Engineer: The target is the copper chaperone CopZ from Actinomycetota: MSQTLIQTSRAREYQVAGMSCTHCVSSVREEVSEIPGVGAVEIDLATGRLVVAGEGVSDDAVAAAVAEAGYEVAR

The starting nanobody, numbered sequentially like the target, is: QVQLQESGGGLVQAGGSLRLSCAASGNIFSIVSMGWYRQAPGKERELVAGIIGHRRIVYADSVKGRFTISRDNAKNTVYLQMNSLKPEDTAVYYCAVKARDYDSGGRLNDYWGQGTQVTVSS

Predicted complex (target, then binder):
């Protein structure tokens, strides 16, 4: 119970607008992976859901990386 | 492997300044990103400032206008100029580097410094 909550507190979830293809996913993954401390990046193309796991994940840094890839973090 | 050497931490009064340095050395193919994180006792490590992909600079909201990150690519060194320090800035500051090295066949890896203590007294 508590270990599961501790692990998920290190992951951040985002909604990314405009991803419609596998190139979109690859570009977002690459840019987000360049952030120091990011260990895992999961992207669900069908829903636009981006999950970023790692140490000290910053919402601003993720948003900037998604923008660099040409897309936008919604909400 | 890649090794990080941090320096510049210490004890300073509120309103003061410190400059942190972190030099990366080792069998480095390329440094992709460099940044500074901090962790106060009982808190999660948080990004303070980063230079990501050589062009994108990000700051935590709590340090904008007071801290400046910079990088010397020839020396593989990142700096954090910390001005107008507040007691809430007290933490261990960690250098973080995303780099490709020859020992890993060029894979992108995270490297972390051992941390340097910054203590801001009121």
């Amino acid at each position: 119970m508590s270990q599961t909550l501790i692990q998920t507190s290190r992951a951040r979830e985002y909604q990314v607008a405009g991803m419609s293809c596998t190139h979109c996913v690859s570009s977002v993954r690459e840019e987000v992976s360049e952030i120091p401390g990011v260990g895992a990046v999961e992207i669900d193309l069908a829903t636009g859901r981006l999950v970023v796991a790692g140490e000290g994940v910053s919402d601003d840094a993720v948003a900037a990386a998604v923008a660099e890839a040409g897309y936008e973090v919604a909400r | 492997q890649v090794q990080l050497q941090e320096s510049g931490g210490g004890l300073v009064q509120a309103g003061g300044s410190l400059r942190l340095s972190c030099a990366a050395s080792g069998n480095i193919f390329s440094i992709v990103s460099m940044g500074w994180y901090r962790q106060a006792p009982g808190k999660e490590r948080e990004l303070v400032a980063g230079i990501i992909g050589h062009r994108r600079i990000v700051y935590a909201d709590s340090v904008k206008g007071r801290f400046t990150i910079s990088r010397d690519n020839a020396k593989n060194t990142v700096y954090l100029q910390m001005n107008s320090l507040k007691p809430e800035d007290t933490a261990v500051y960690y250098c973080a580097v995303k780099a490709r090295d020859y020992d890993s066949g060029g894979r992108l890896n995270d490297y972390w410094g051992q941390g340097t203590q910054v203590t801001v007294s009121s």

Analyst: All structures and binding effects here are computed predictions, not experimental measurements.

Engineer: What is the expected effect of Arg56→Met in the binder's CDR2?

Analyst: Essentially none is expected. Arginine forms a salt bridge with target Glu68 and a hydrogen bond to the backbone of Ala64. Methionine gives up both but rests against Ala64, Ala65 and Glu68, so nonpolar contact with this helix may compensate. The baseline stays.

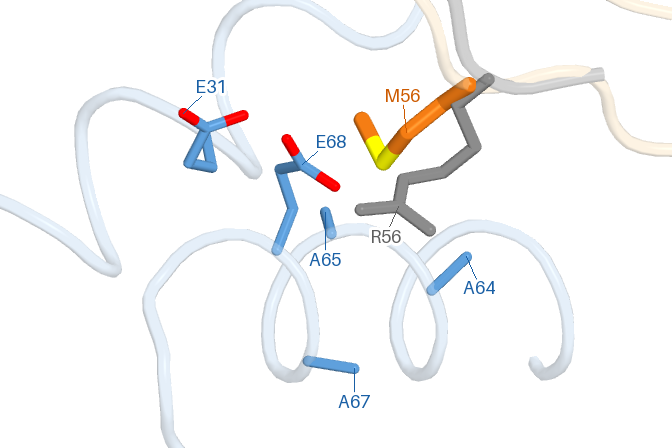
Arg56→Met near target Ala64, Ala65 and Glu68, with the old side chain gray, the new one orange and target residues blue. Each close-up shows one of several predicted models, with close polar atoms joined by dashes; the description keeps to bonds found in a majority of the models.

Engineer: Would Gly53→Lys, also in CDR2, bind more weakly or more strongly than the baseline?

Analyst: More weakly, the predictions say. Glycine only grazes target Glu34, and with lysine no reliable bound arrangement emerges. A positive charge might seem suited to that acidic neighbor, but the loop may need glycine's small size or backbone freedom.

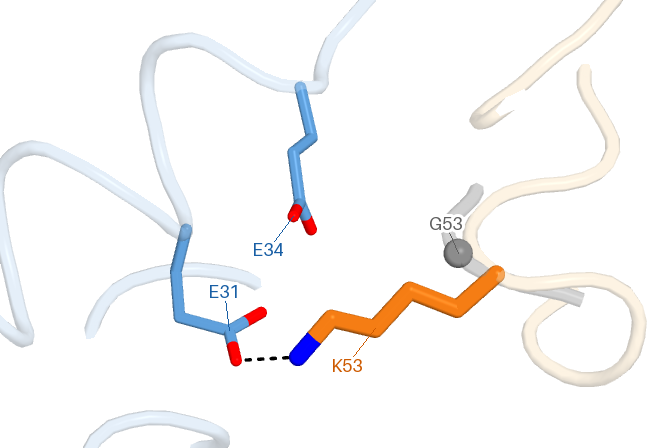
Gly53→Lys beside target Glu31 and Glu34.

Engineer: Suppose the binder takes Ser33→Trp in CDR1 and Arg55→Lys in CDR2. Is that an upgrade?

Analyst: No, a large predicted downgrade. Binder Ser33 hydrogen-bonds to the backbone of target Glu34 and lies against Pro36, while Arg55 pairs with target Glu68. The candidate has no dependable docked structure. Lysine keeps the charge, so crowding by tryptophan is my suspicion, but the two effects aren't separated.

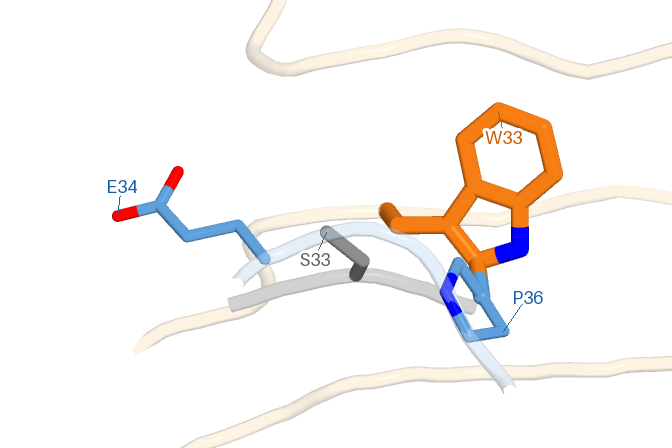
Binder Ser33→Trp beside target Glu34 and Pro36.

Engineer: Does Asp103→Tyr in CDR3 improve or worsen binding?

Analyst: Neither; it looks neutral in the predictions. Neither side chain makes lasting contact with the target. Elsewhere, binder Arg56 gains a salt bridge with target Glu34 and stops leaning on Ala64, for no net benefit.

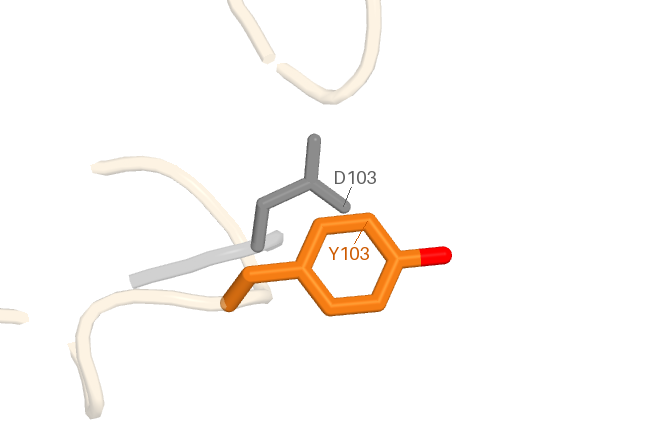
Asp103→Tyr, with no target residue close enough to draw.

Engineer: Is binding lost with Asp110→Glu in CDR3?

Analyst: Yes, predicted binding declines. Aspartate sits against target Gly37 and hydrogen-bonds to its backbone. Glutamate has the same charge, yet the complex becomes uncertain, suggesting that even one extra methylene fits poorly beside this target loop.

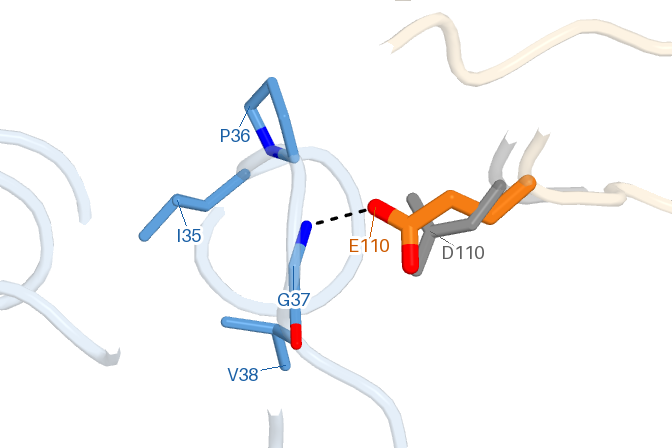
Asp110→Glu beside target Ile35, Pro36, Gly37 and Val38.

Engineer: What should we expect from binder Arg56→Val?

Analyst: About the same predicted binding. Valine touches target Glu68 without arginine's salt bridge or its contacts with Ala64, while binder Ile52 picks up target Ala61. A short nonpolar side chain apparently suffices.

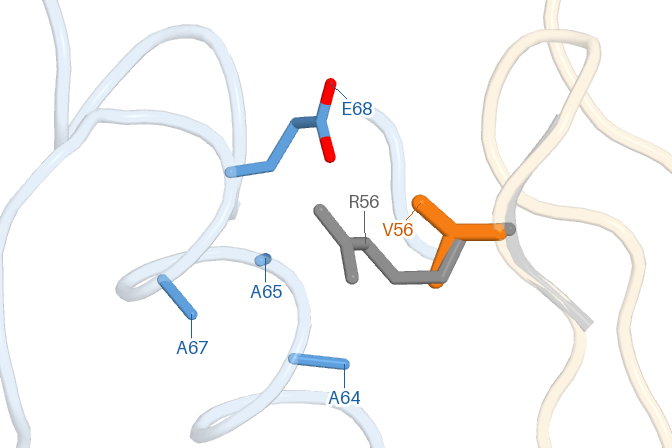
Arg56→Val near target Ala64, Ala65, Ala67 and Glu68.

Engineer: And would Arg56→Tyr be weaker or stronger?

Analyst: Probably neither; the two are modelled as roughly equal. The ring lies against target Ala64, Ala65 and Glu68, replacing arginine's polar bonds with surface contact, much as methionine does. The baseline is still the starting design.

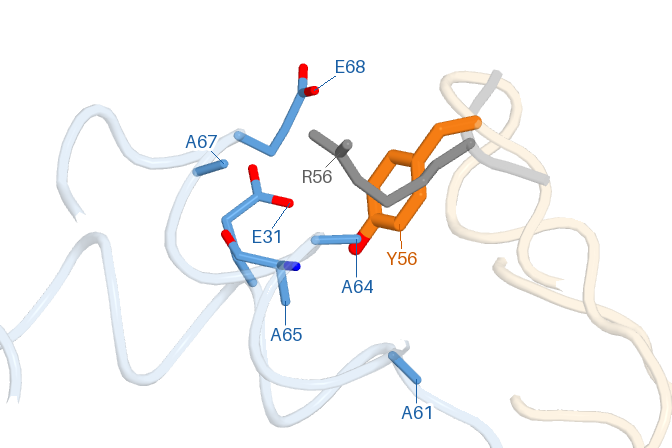
Arg56→Tyr near target Ala64, Ala65 and Glu68.

Engineer: Would Arg55→Ser together with Arg56→Ser be an upgrade?

Analyst: No, more of a wash in the predictions. Both salt bridges to target Glu68 disappear. Ser55 just brushes that glutamate, and Ser56 brushes it and Ala64. I infer that these charge pairs add little, perhaps because exposed charges are already well satisfied by water.

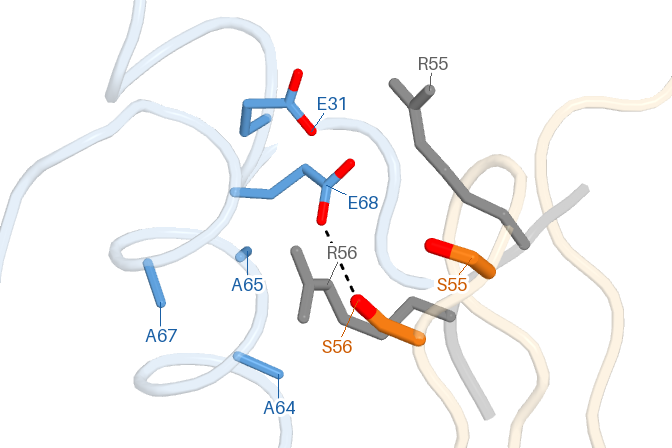
Arg55→Ser and Arg56→Ser near target Ala64, Ala67 and Glu68.

Engineer: Does binder Asp110→Phe help or hurt?

Analyst: It is predicted to hurt. Phenylalanine cannot supply aspartate's side-chain hydrogen bond to target Gly37, and the binder finds no convincing placement. Since glutamate also does worse, size may be the shared problem.

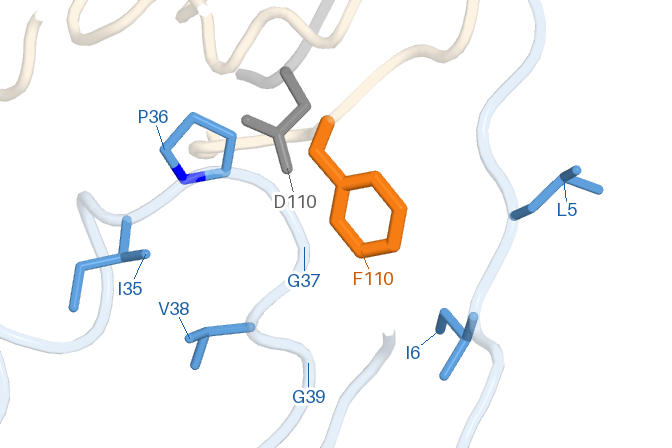
Asp110→Phe near target Pro36, Gly37, Val38 and Gly39.

Engineer: Is binding lost with Leu108→Phe plus Asp110→Tyr, both in CDR3?

Analyst: Yes, predicted binding falls sharply. In the baseline, Leu108 rests on target Ser33 and Asp110 on target Gly37. With both rings, no trustworthy complex forms. That fits limited room at binder position 110, though each substitution's share is unknown.

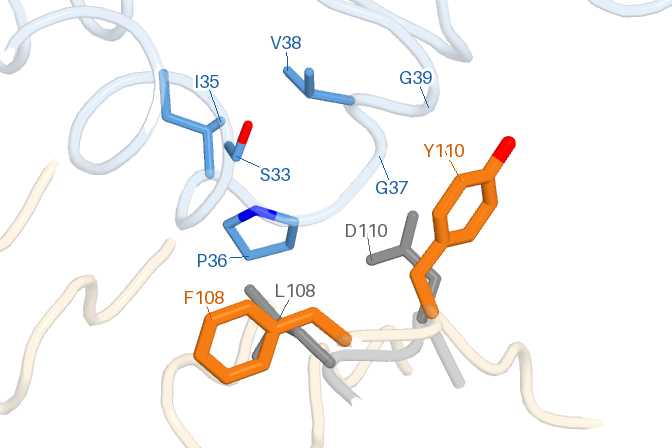
Leu108→Phe and Asp110→Tyr near target Ser33, Pro36 and Gly37.

Engineer: What is the expected effect of Asp110→Pro?

Analyst: It is expected to enhance binding, and it becomes the baseline. Proline gives up the bond to target Gly37 and only skims Pro36. Binder Tyr37, in the framework, moves its contact and backbone hydrogen bond from target Pro36 to Gly37, and binder Lys98 gains a bond to the backbone of target Ile35. Binder Arg56 comes off target Glu68. Compact, rigid proline may let its neighbors engage the loop better.

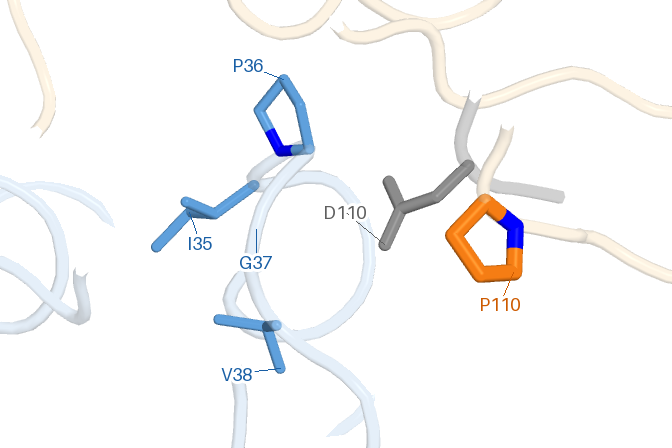
Asp110→Pro beside target Ile35, Pro36, Gly37 and Val38.

Engineer: Against that baseline, is Ala96→Ser at the base of CDR3 weaker or stronger?

Analyst: Weaker, most likely. Alanine lightly touches target Pro36, and serine lightly touches Pro36 and Gly37. Those contacts hardly explain the decline, though a hydroxyl could be costly in a sheltered spot without a partner.

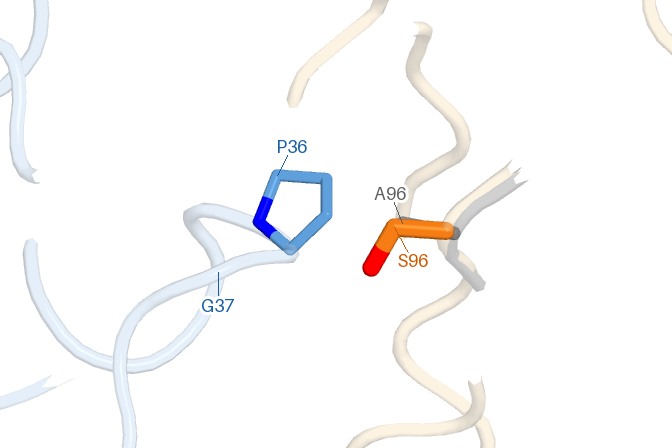
Ala96→Ser near target Pro36 and Gly37.

Engineer: Suppose we swap in Ser33→Gly on the binder. Is that an upgrade?

Analyst: Yes, a predicted upgrade, and it carries forward alongside Pro110. Serine's hydrogen bond to target Glu34 goes, leaving glycine in faint contact with Glu34 and Pro36. Binder Ile52 also loses touch with target Pro36. Lost contacts don't explain a gain, but removing the side chain may give the target loop room to settle.

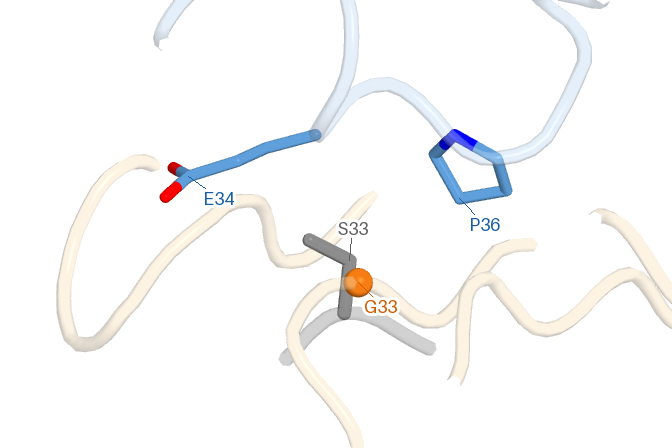
Binder Ser33→Gly beside target Glu34 and Pro36.

Engineer: Does Arg56→Trp improve or worsen binding now?

Analyst: It worsens predicted binding. In this baseline, arginine pairs with target Glu31 and touches Ala65. Tryptophan covers Ala64 and Ala65 but loses the salt bridge. Earlier candidates tolerate losing arginine's charge, so the bulky double ring may be responsible, although the baseline has also changed.

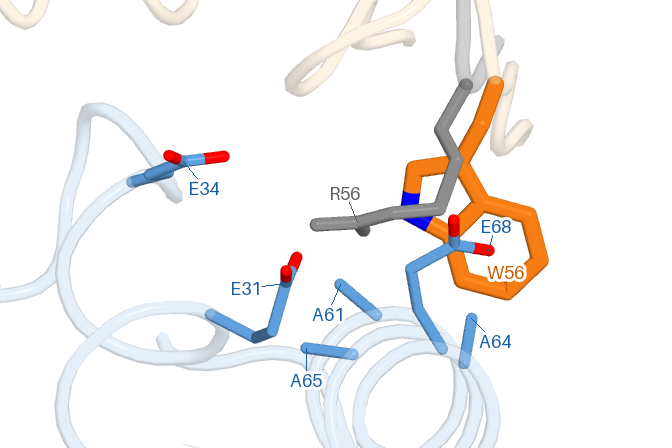
Arg56→Trp near target Glu31, Ala64 and Ala65.

Engineer: Is binding lost with Lys98→His in CDR3?

Analyst: Yes, the predicted loss is large. Lysine hydrogen-bonds to the backbone of target Ser33, Ile35 and Val38 and lies along Glu34 and Pro36. With histidine, no credible complex remains. Lysine's long reach and charged tip suit a cluster of backbone carbonyls, which a shorter, mostly neutral ring probably cannot satisfy.

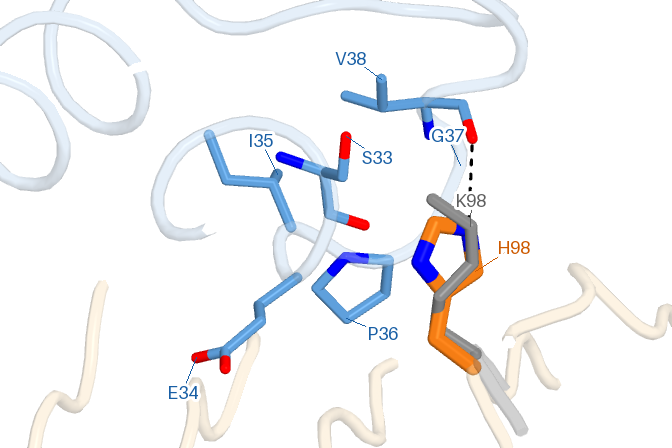
Lys98→His beside the target segment from Ser33 to Val38.

Engineer: What do you expect from Met34→Pro in CDR1 together with Arg56→Phe?

Analyst: The pair is expected to enhance binding, and both join the baseline. Binder Met34 only grazes target Pro36, and proline there makes no lasting contact. Phe56 trades arginine's contacts with target Glu31 and Ala65 for a seat on Ala64, Ala67 and Glu68.

Binder Ile52 shifts from target Glu34 to Ala64 and Ala65, Arg45 takes over from Trp112 against target Glu55, and Leu108 leaves target Ser33. Better nonpolar coverage of the helix could contribute, as could a stiffer CDR1, but neither substitution can be credited alone.

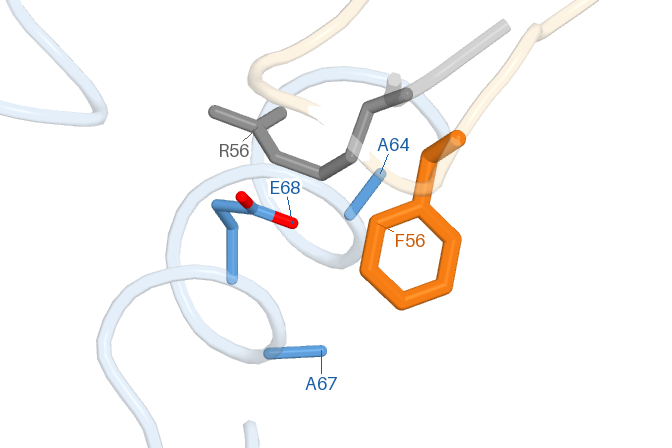
Arg56→Phe near target Ala64, Ala67 and Glu68, with the old binder overlaid on the new pose.

Engineer: Would Val32→Ile in CDR1 be weaker or stronger?

Analyst: Probably neither; predicted binding is about equal. Both branched side chains rest on target Glu34, and binder Arg45 loses its contact with target Glu55. The extra carbon brings no evident benefit, so valine stays.

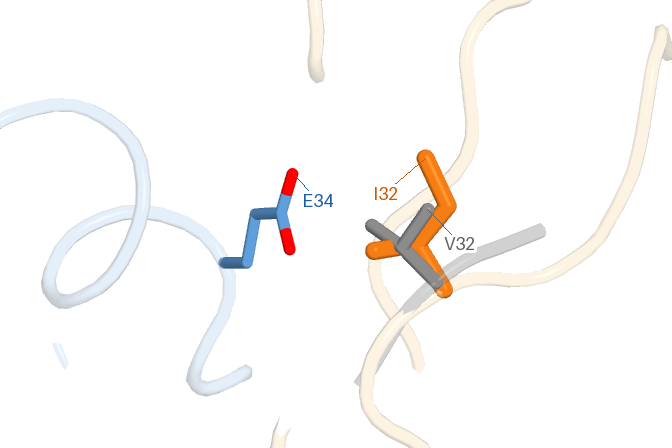
Val32→Ile beside target Glu34.

Engineer: Would Val32→Tyr with Ala96→Phe be an upgrade?

Analyst: No, a steep predicted downgrade. Binder Val32 sits on target Glu34, and Ala96 now sits against target Pro36. With both enlarged, the binder has no reliable placement. Either ring could crowd the target, and this candidate cannot tell us which.

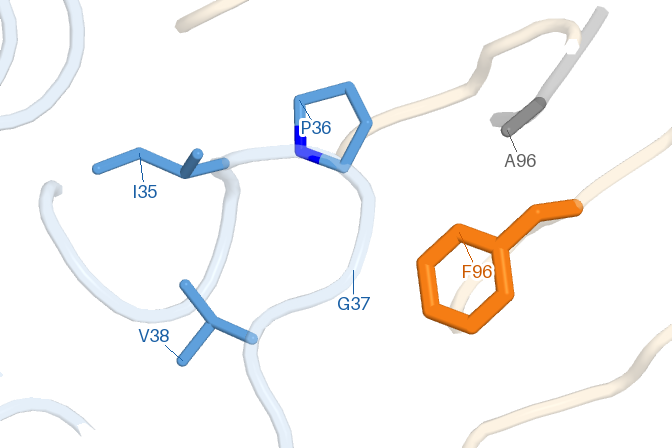
Ala96→Phe near target Ile35, Pro36, Gly37 and Val38.

Engineer: Which design is best overall?

Analyst: The one carrying Ser33→Gly, Met34→Pro, Arg56→Phe and Asp110→Pro. It is predicted to bind far better than the start, with a confidently modelled interface. Its sequence is: QVQLQESGGGLVQAGGSLRLSCAASGNIFSIVGPGWYRQAPGKERELVAGIIGHRFIVYADSVKGRFTISRDNAKNTVYLQMNSLKPEDTAVYYCAVKARDYDSGGRLNPYWGQGTQVTVSS

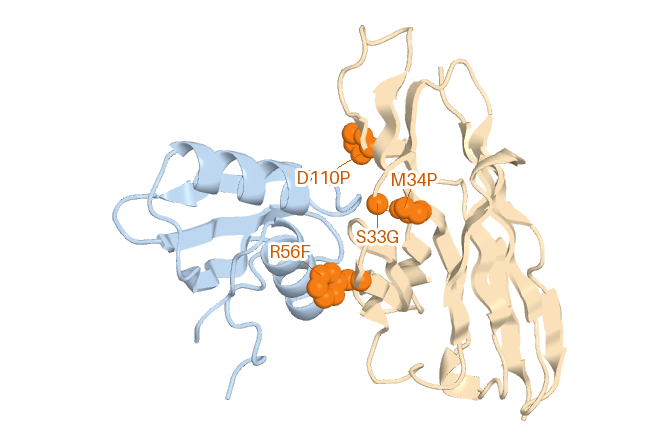
The final complex, with the target pale blue, the binder pale orange and side chains that differ from the start as orange spheres.

Engineer: So what does this target want from a binder?

Analyst: The predictions favor a close fit to the backbone of target Ser33 through Val38. Binder Lys98 supplies a long, positively charged donor there, and Tyr37 hydrogen-bonds to target Gly37, with Trp112 alongside. Around them, compact residues are favored: glycine at binder position 33, alanine at 96 and proline at 110. Valine or isoleucine at 32 covers target Glu34.

On the target's alanine-rich helix, the favored design offers nonpolar surface through Ile52, Phe56 and Val58, with Phe56 arriving together with Pro34. Binder His54 and Arg55 hydrogen-bond to target Glu68 through their backbones. Arg55 also forms a salt bridge, though such pairs appear dispensable in the starting design.

The predictions argue against histidine at binder position 98, lysine at 53, serine at 96, tryptophan at 56, and longer or aromatic side chains at 110. Above all, they favor leaving the target's Pro36 and Gly37 loop uncrowded, with its backbone within reach of Lys98.